# Nanobody substitutions against a phasin domain-containing protein

The target is a phasin domain-containing protein from Arhodomonas aquaeolei.

Target sequence: METGPETPSMPRPDWSAMLTPQRELMEAWLGFAEQLTRLHMDTMRRCMELALEETRCMMAVHDERSLQDYWQHQRGFLEELDTTIGQELQGVRSLGERLAREVTHTAPAGEGETRANDAA

Starting nanobody, numbered sequentially along the chain: EVQLVESGGGQVETGGSLRLSCQASGSTSSILRMAWFRQRPGKEREFVATIRVDDGYITYGSSVKGRFTISRDNAKSTVYLQMNSLKPEDTAVYYCYAGVGDGYSWGQGTQVTVSS

Predicted starting complex, target first:
């Protein structure tokens, strides 16, 4: 038998309305965690590939000319590695800023009165 | 084996722009990343910019960030370096570099001179 509105005695209230702010916050945190993990793993992969390439360059040293080529390359390699790590730090900051905006956007619906005083 | 040929070097005034090109030939499908390095007079070769072939990830040296742009034409296996707001300290021989699966290649270099 179908009934239109839910009866007052049902033990299962509409949880979707009660959970919507929590779900949005959880989705924001899960999105942040996923993107942070991708960023970190991509950076680790790039750094390892740079290190392996540099090791192959060192293993290719077999005479004085190839040794000189290796040393001239070495400073560039270190700067590239440092820059790659620096770009991860910038990416982490960007992800954190996006998360803060998503949390703040959601918070006014659930914490509007308190947030309004803070925003003044 | 990969062979690299640079072009586009020359003389330009301070504040000017140049665009360098590096054409790869040979086993170009084995290239994992392409880069530009430079050697200023009396200095060691230094990193300028790199681009990865698989995901297009780009890294710049701190002295050129914001002024230089690296890009790649996948169809032609060519990498470019757009150099804007050039300064006299950018005067150097610019070398193209390609990292491949089991080695590396350097180009012959192209001279860039920025006059005051």
């Amino acid at each position: 038998m179908e009934t239109g509105p839910e009866t007052p005695s049902m033990p299962r209230p509409d949880w979707s309305a009660m959970l919507t702010p929590q779900r949005e916050l959880m989705e924001a945190w899960l999105g942040f965690a996923e993107q942070l993990t991708r960023l970190h793993m991509d950076t680790m992969r790039r750094c390892m590939e740079l290190a392996l390439e540099e090791t192959r360059c060192m293993m290719a040293v077999h005479d004085e000319r190839s040794l000189q080529d290796y040393w001239q390359h070495q400073r560039g390699f270190l700067e590239e590695l440092d820059t790659t790590i620096g770009q991860e730090l910038q990416g982490v900051r960007s992800l954190g800023e996006r998360l803060a905006r998503e949390v703040t956007h959601t918070a006014p619906a659930g914490e509007g009165e308190t947030r309004a005083n803070d925003a003044a | 084996e990969v062979q690299l040929v640079e072009s586009g070097g020359g003389q330009v005034e301070t504040g000017g722009s140049l665009r360098l090109s590096c054409q790869a030939s040979g086993s170009t499908s084995s290239i994992l990343r392409m880069a530009w390095f430079r050697q200023r007079p009396g200095k060691e070769r230094e990193f300028v910019a790199t681009i990865r072939v698989d995901d297009g990830y780009i890294t710049y040296g701190s002295s050129v960030k914001g002024r230089f742009t690296i890009s790649r034409d996948n169809a032609k296996s060519t990498v470019y370096l757009q150099m804007n707001s050039l300064k006299p300290e950018d005067t150097a021989v610019y070398y193209c570099y390609a990292g491949v699966g089991d080695g590396y290649s350097w180009g012959q270099g192209t001279q860039v001179t920025v006059s005051s």

The structures and binding effects described here, however plausible, are computed and have not been measured.

1. With glutamate in place of binder Tyr57 and lysine in place of Gly99, predicted affinity decreases relative to the starting design, which remains the baseline. Tyr57 in CDR2 lies against target Arg46 and Gln87 and hydrogen-bonds to the latter, while Gly99 in CDR3 only grazes target Glu53. The mutant cannot be placed reliably on the target. Losing the aromatic ring is a plausible cost, but either substitution could be responsible.

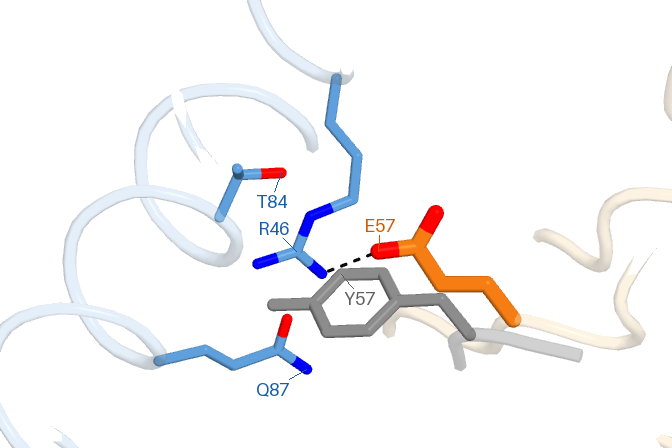
Glutamate in place of Tyr57, with the old side chain gray, the new one orange, and target Arg46, Thr84 and Gln87 blue. Throughout, dashed lines are the polar contacts of just the one model drawn; some don't hold up in repeat predictions, and the text doesn't count them.

2. If we introduce serine in place of binder Asp54, we see tighter predicted binding. The CDR2 aspartate forms a salt bridge with target Arg45, whereas serine only brushes that residue and Glu49. Binder Arg52 also gains a salt bridge to target Glu80, among other small rearrangements. Removing a negative charge near Glu49 may be worth more than the lost bridge. Ser54 joins the baseline.

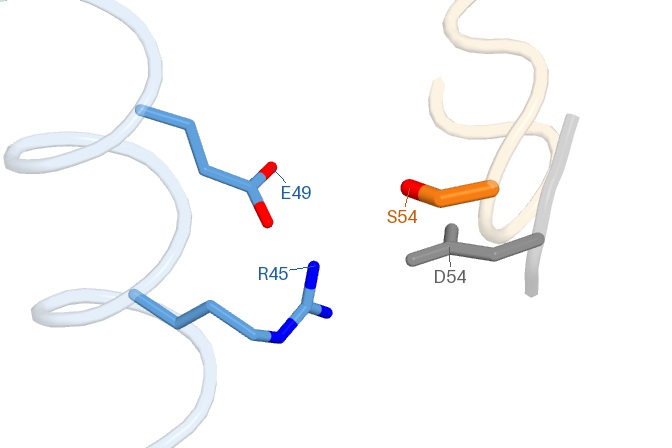
Serine in place of Asp54, with target Arg45 and Glu49.

3. With serine in place of Thr59 and arginine in place of Gly99, the binder is expected to fall far short of the baseline. Thr59 in CDR2 rests against target Glu80 and Thr83, and serine lacks its methyl group. Arginine might seem a good partner for target Glu53, but the loop may need the small size or flexibility of glycine. No dependable complex emerges to distinguish these explanations.

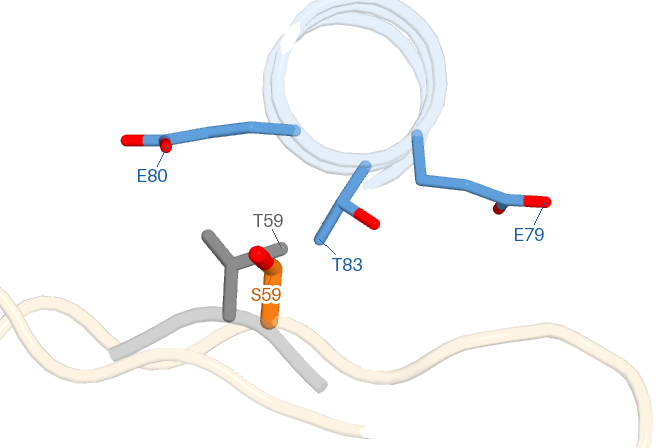
Serine in place of Thr59, with target Glu79, Glu80 and Thr83.

4. Alanine in place of binder Arg52, together with aspartate in place of Ser54, is modelled as an affinity-reducing change. Arg52 in CDR2 lies along target Arg46, hydrogen-bonds to its backbone, and forms salt bridges with Glu49 and Glu80. Alanine is too short to do the same, and aspartate reverses the earlier favorable substitution. Both may contribute, although the mutant's placement is uncertain.

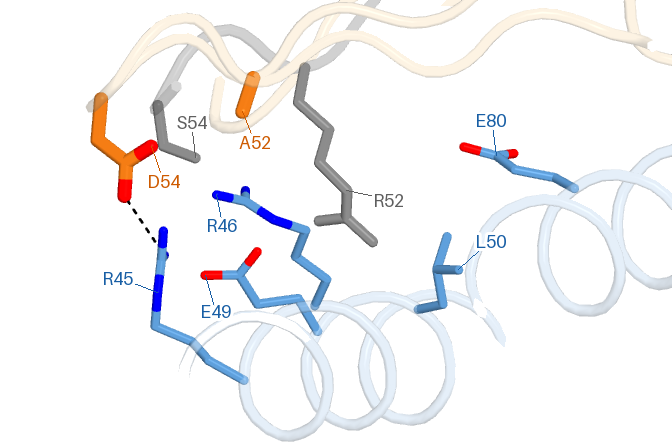
Alanine in place of Arg52 and aspartate in place of Ser54, with target Arg45, Arg46, Glu49, Leu50 and Glu80.

5. Put simply, alanine in place of both Arg52 and Gly101 is predicted to make the binder stick less tightly than the baseline. Besides removing the arginine's contacts, this alters a CDR3 glycine whose backbone hydrogen-bonds to target Arg56. Alanine could in principle keep that bond, but the modelled complex is too uncertain to show whether it does.

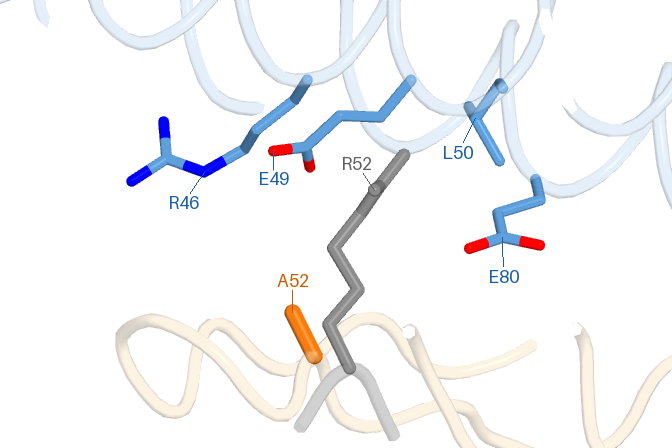
Alanine in place of Arg52, with target Arg46, Glu49, Leu50 and Glu80.

6. With proline in place of both binder Thr50 and Gly99, computed affinity drops sharply from the baseline. Thr50 has only glancing contact with target Glu80, as does Gly99 with target Glu53, so lost contacts hardly explain the drop. Proline restricts the backbone and removes its amide hydrogen, which may distort CDR2, CDR3 or both. No reliable binding arrangement is found.

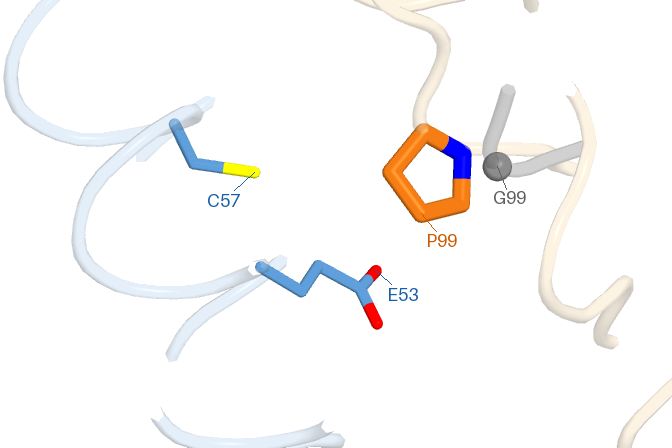
Proline in place of Gly99, with target Glu53 and Cys57.

7. If we introduce only alanine in place of binder Arg52, we see looser predicted binding. The mutant has no well-defined position on the target, but it isolates a substitution previously seen only in pairs. Shortening this side chain is enough to do harm, presumably by giving up the packing against target Arg46 and the salt bridges to Glu49 and Glu80.

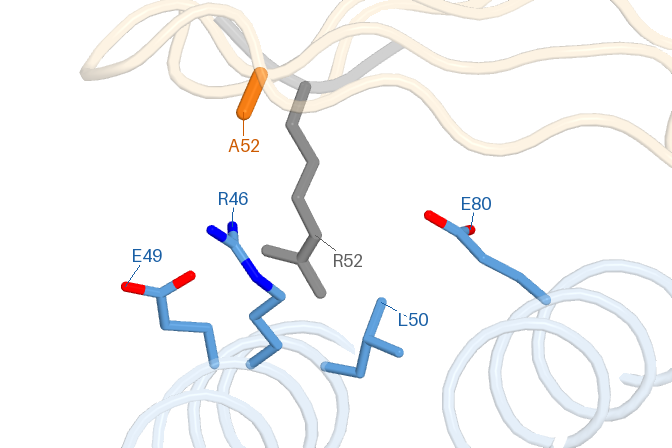
Alanine in place of Arg52, beside target Arg46, Glu49, Leu50 and Glu80.

8. As long as it has tryptophan in place of Arg52, the binder is predicted to outbind the baseline by a wide margin. The salt bridges at this position disappear, and the indole lies against target Arg46, Glu49 and Leu50. The binder also shifts: its Arg33 now meets target Leu50, while its framework Arg45 packs against target His73 and trades its earlier contacts with Gln72 for a hydrogen bond between backbones. Taken with the alanine result, this suggests that position 52 benefits more from covering the leucine and the hydrocarbon stems of its charged neighbors than from pairing charges. Trp52 is carried forward.

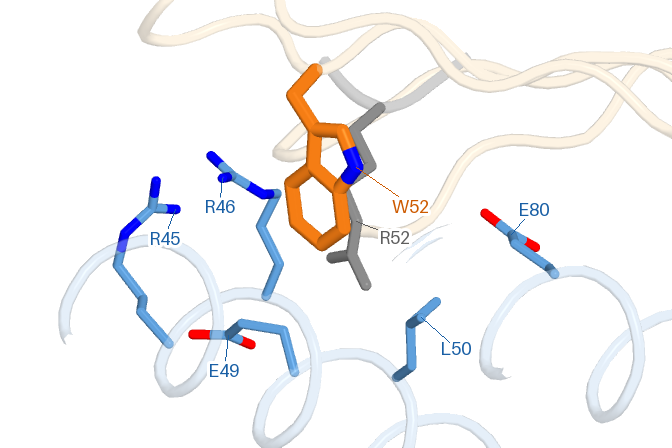
Tryptophan in place of Arg52, with target Arg45, Arg46, Glu49, Leu50 and Glu80.

9. Asparagine in place of binder Thr59 is computed to be a roughly affinity-neutral change. In the shifted complex, threonine sits against target Thr83 and Gln87. Asparagine keeps that packing and adds hydrogen bonds to Thr83, Thr84 and Gln87. These bonds may only repay the cost of taking the polar groups out of water. The baseline keeps Thr59.

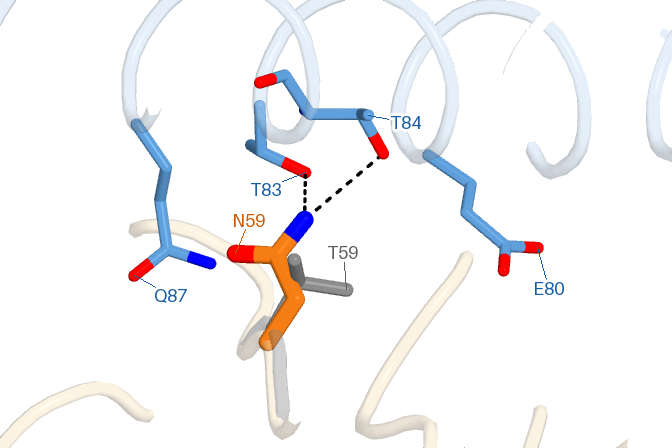
Asparagine in place of Thr59, with target Glu80, Thr83, Thr84 and Gln87.

10. Serine in place of Trp52, with glycine in place of Asp102, makes the binder stick far less tightly in the prediction. Asp102 in CDR3 only skims target Arg56, whereas Trp52 covers target Arg46, Glu49 and Leu50. Loss of the large ring is the likelier cause, but the substitutions are not separated and the new contacts cannot be assigned with confidence.

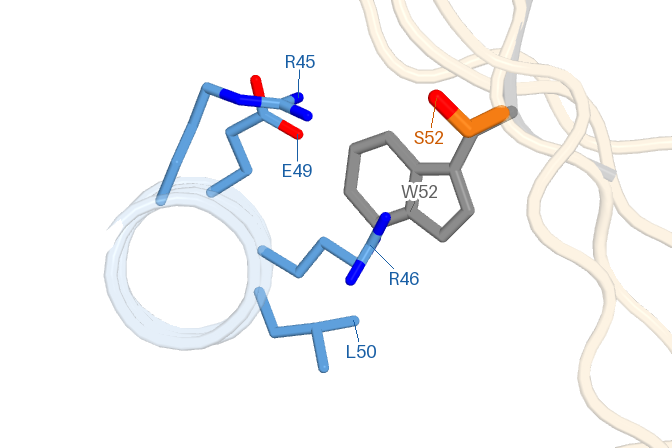
Serine in place of Trp52, with target Arg45, Arg46, Glu49 and Leu50.

11. With asparagine in place of binder Asp55 and tryptophan in place of Tyr97, predicted affinity decreases greatly from the baseline. Asp55 in CDR2 forms salt bridges with target Arg45 and Arg46, despite lying near the like-charged Asp42. Tyr97 in CDR3 hydrogen-bonds to target Glu53 and packs against it and Phe77. Neutralizing the aspartate or replacing the phenol with a bulkier ring could each hurt, and there is no trustworthy complex to decide between them.

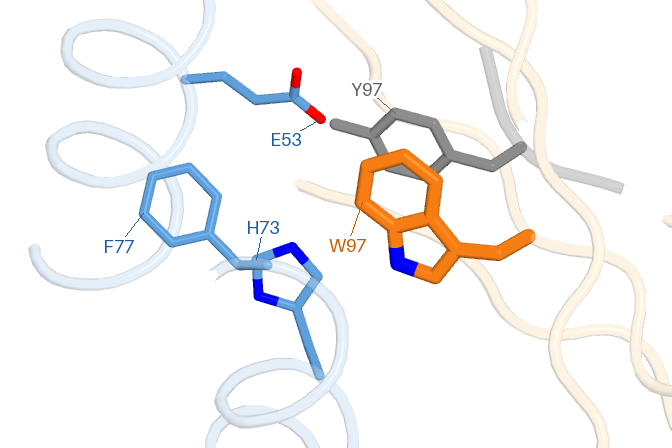
Tryptophan in place of Tyr97, with target Glu53, His73 and Phe77.

12. If we introduce lysine in place of binder Thr50 and serine in place of Gly103, we see much looser modelled binding. In this baseline Thr50 hydrogen-bonds to target Glu80, and Gly103 in CDR3 just reaches target Arg56. Lysine complements the glutamate's charge but may be too long for the space, while serine may constrain the loop. The mutant's binding geometry is unresolved.

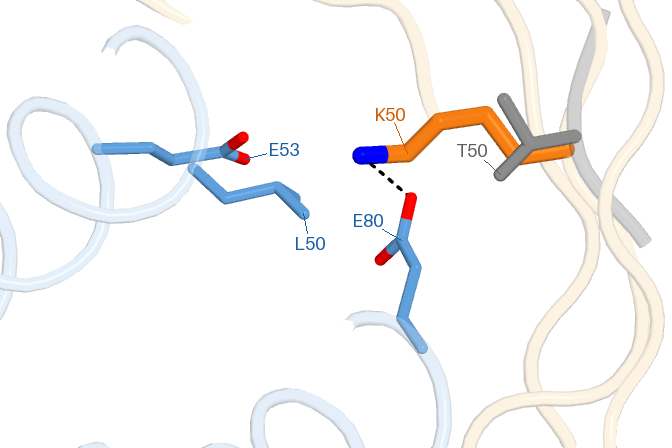
Lysine in place of Thr50, with target Leu50, Glu53 and Glu80.

13. As long as it has leucine in place of Thr50 and valine in place of Thr59, the binder is expected to underperform the baseline severely. Both substitutions remove a hydroxyl facing a polar stretch of target helix. Leucine cannot keep the hydrogen bond to target Glu80, whereas valine resembles threonine in shape and might still fit against Thr83 and Gln87. That points tentatively to position 50, though no convincing complex is obtained.

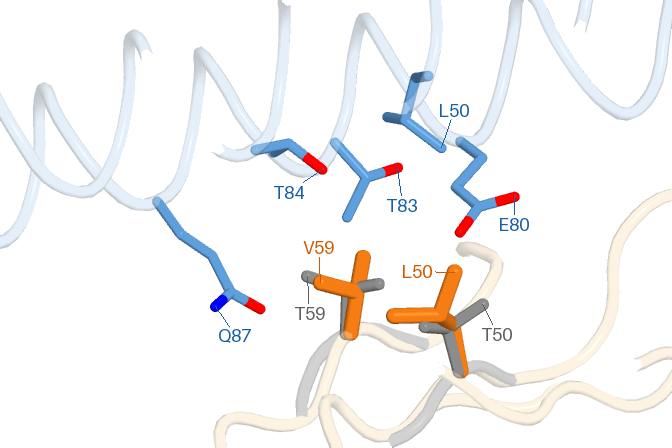
Valine in place of Thr59 and leucine in place of Thr50, overlaid on the baseline complex with target Leu50, Glu80, Thr83, Thr84 and Gln87.

14. Leucine in place of binder Arg33, combined with asparagine in place of Gly99, is a strongly affinity-reducing change in the prediction. Arg33 in CDR1 lies against target Leu50 and forms salt bridges with Glu53 and Glu80, which leucine cannot do. This loss probably matters, but the mutant cannot be positioned reliably, and the change at Gly99, beside target Glu53, may share the blame.

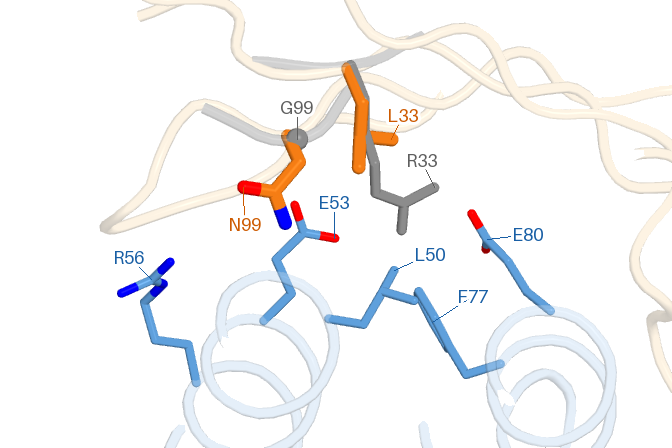
Leucine in place of Arg33 and asparagine in place of Gly99, overlaid on the baseline complex with target Leu50, Glu53, Arg56, Phe77 and Glu80.

15. Put simply, glutamine in place of Ser54 is predicted to leave the binder sticking about as before. Serine makes only marginal contact with target Arg45, and glutamine finds no consistent partner. The similar showing of these neutral residues fits the idea that the earlier gain comes from removing aspartate's charge. Ser54 stays in the baseline.

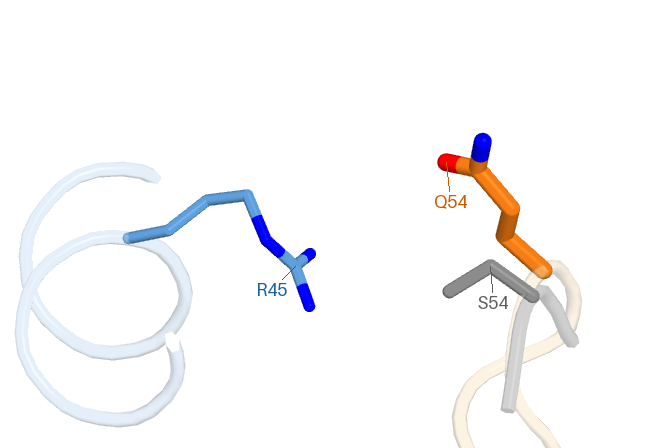
Glutamine in place of Ser54, with target Arg45.

16. With serine in place of binder Leu32 and lysine in place of Tyr97, computed affinity increases over the baseline. Leu32 in CDR1 scarcely reaches target Glu49, whereas serine hydrogen-bonds to it. Lysine forms a salt bridge with target Glu53, replacing the tyrosine's hydrogen bond and its packing against Glu53 and Phe77. Elsewhere, binder Phe47 gains contacts with target Glu79 and Thr83, while binder Glu44 loses its salt bridge to target Arg75. Both new side chains appear to suit this acidic surface, so neither can be credited alone, and both are carried forward.

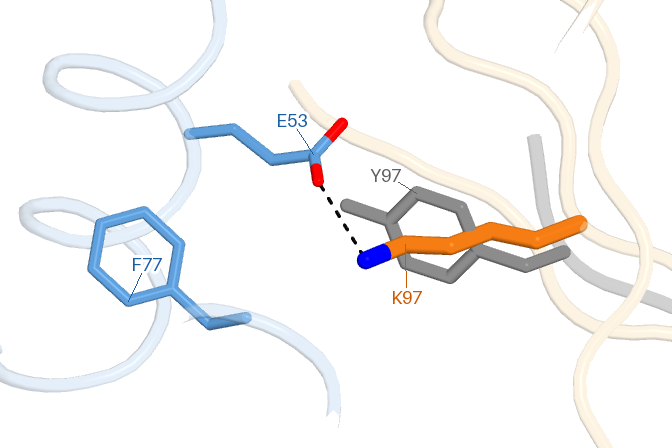
Lysine in place of Tyr97, with target Glu53 and Phe77.

17. With isoleucine in place of Val100, the binder is expected to track the baseline closely. Neither side chain at this CDR3 position makes lasting contact with the target, so the extra carbon presumably has nothing to engage. Val100 is retained.

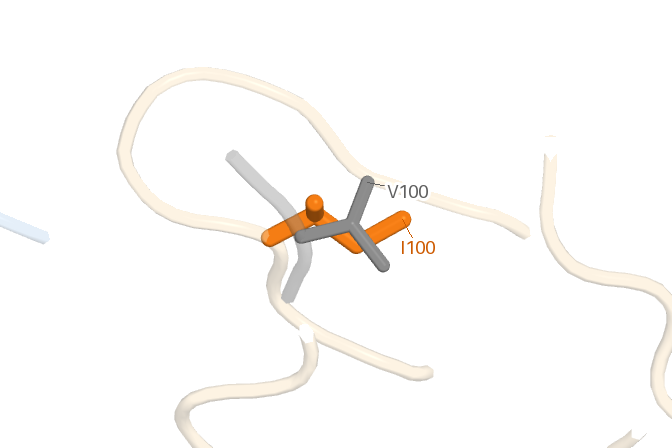
Isoleucine in place of Val100, with no target residue near enough to draw.

18. Alanine in place of binder Trp52, together with tyrosine in place of Lys97, is modelled as a strongly affinity-reducing change. It removes the ring covering target Arg46, Glu49 and Leu50, along with the lysine's salt bridge to target Glu53. No credible complex results. Earlier mutants suggest that losing the tryptophan accounts for much of the drop, although this pair does not isolate it.

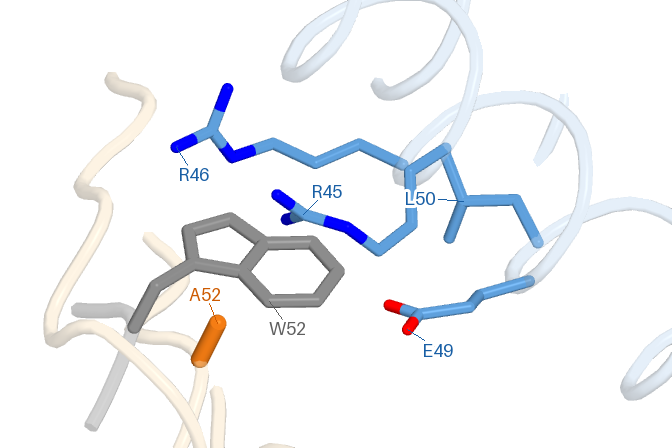
Alanine in place of Trp52, with target Arg45, Arg46, Glu49 and Leu50.

The best design overall is mutant 16, with serine in place of Leu32, tryptophan in place of Arg52, serine in place of Asp54 and lysine in place of Tyr97. Its predicted binding is far better than that of the starting design, and its interface is modelled with moderate confidence.

Final sequence: EVQLVESGGGQVETGGSLRLSCQASGSTSSISRMAWFRQRPGKEREFVATIWVSDGYITYGSSVKGRFTISRDNAKSTVYLQMNSLKPEDTAVYYCKAGVGDGYSWGQGTQVTVSS

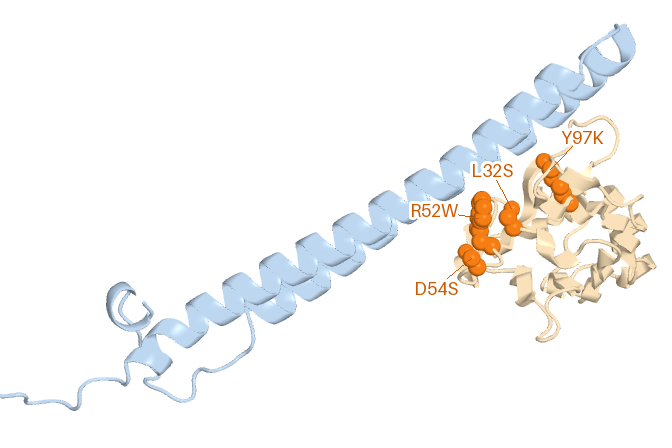
The whole final complex, with the target pale blue, the binder pale orange and the side chains that differ from the start as orange spheres.

The predictions favor, most clearly, a large aromatic side chain at binder position 52, covering target Arg46, Glu49 and Leu50, and a neutral polar residue at position 54. They also favor designs that give the target's glutamates partners of suitable reach: binder Arg33 for Glu53 and Glu80, Lys97 for Glu53, and the short hydroxyl side chains of Ser32 and Thr50 for Glu49 and Glu80 respectively. Binder Asp55 pairs with target Arg45 and Arg46, and binder Tyr57 lies against target Arg46 and Gln87. Support for these residues beyond positions 52 and 54 comes only from paired substitutions. The binder's framework residues Phe37, Arg45, Phe47 and Trp106 add contacts along target Gln72 to Thr83, but are untested.

The predictions disfavor a small residue at binder position 52 and aspartate at 54. Every mutant that replaces Thr50 or Gly99 also fares worse, always alongside another substitution, so both are best kept. Extra hydrogen bonds at position 59 and extra bulk at position 100 bring no clear predicted gain.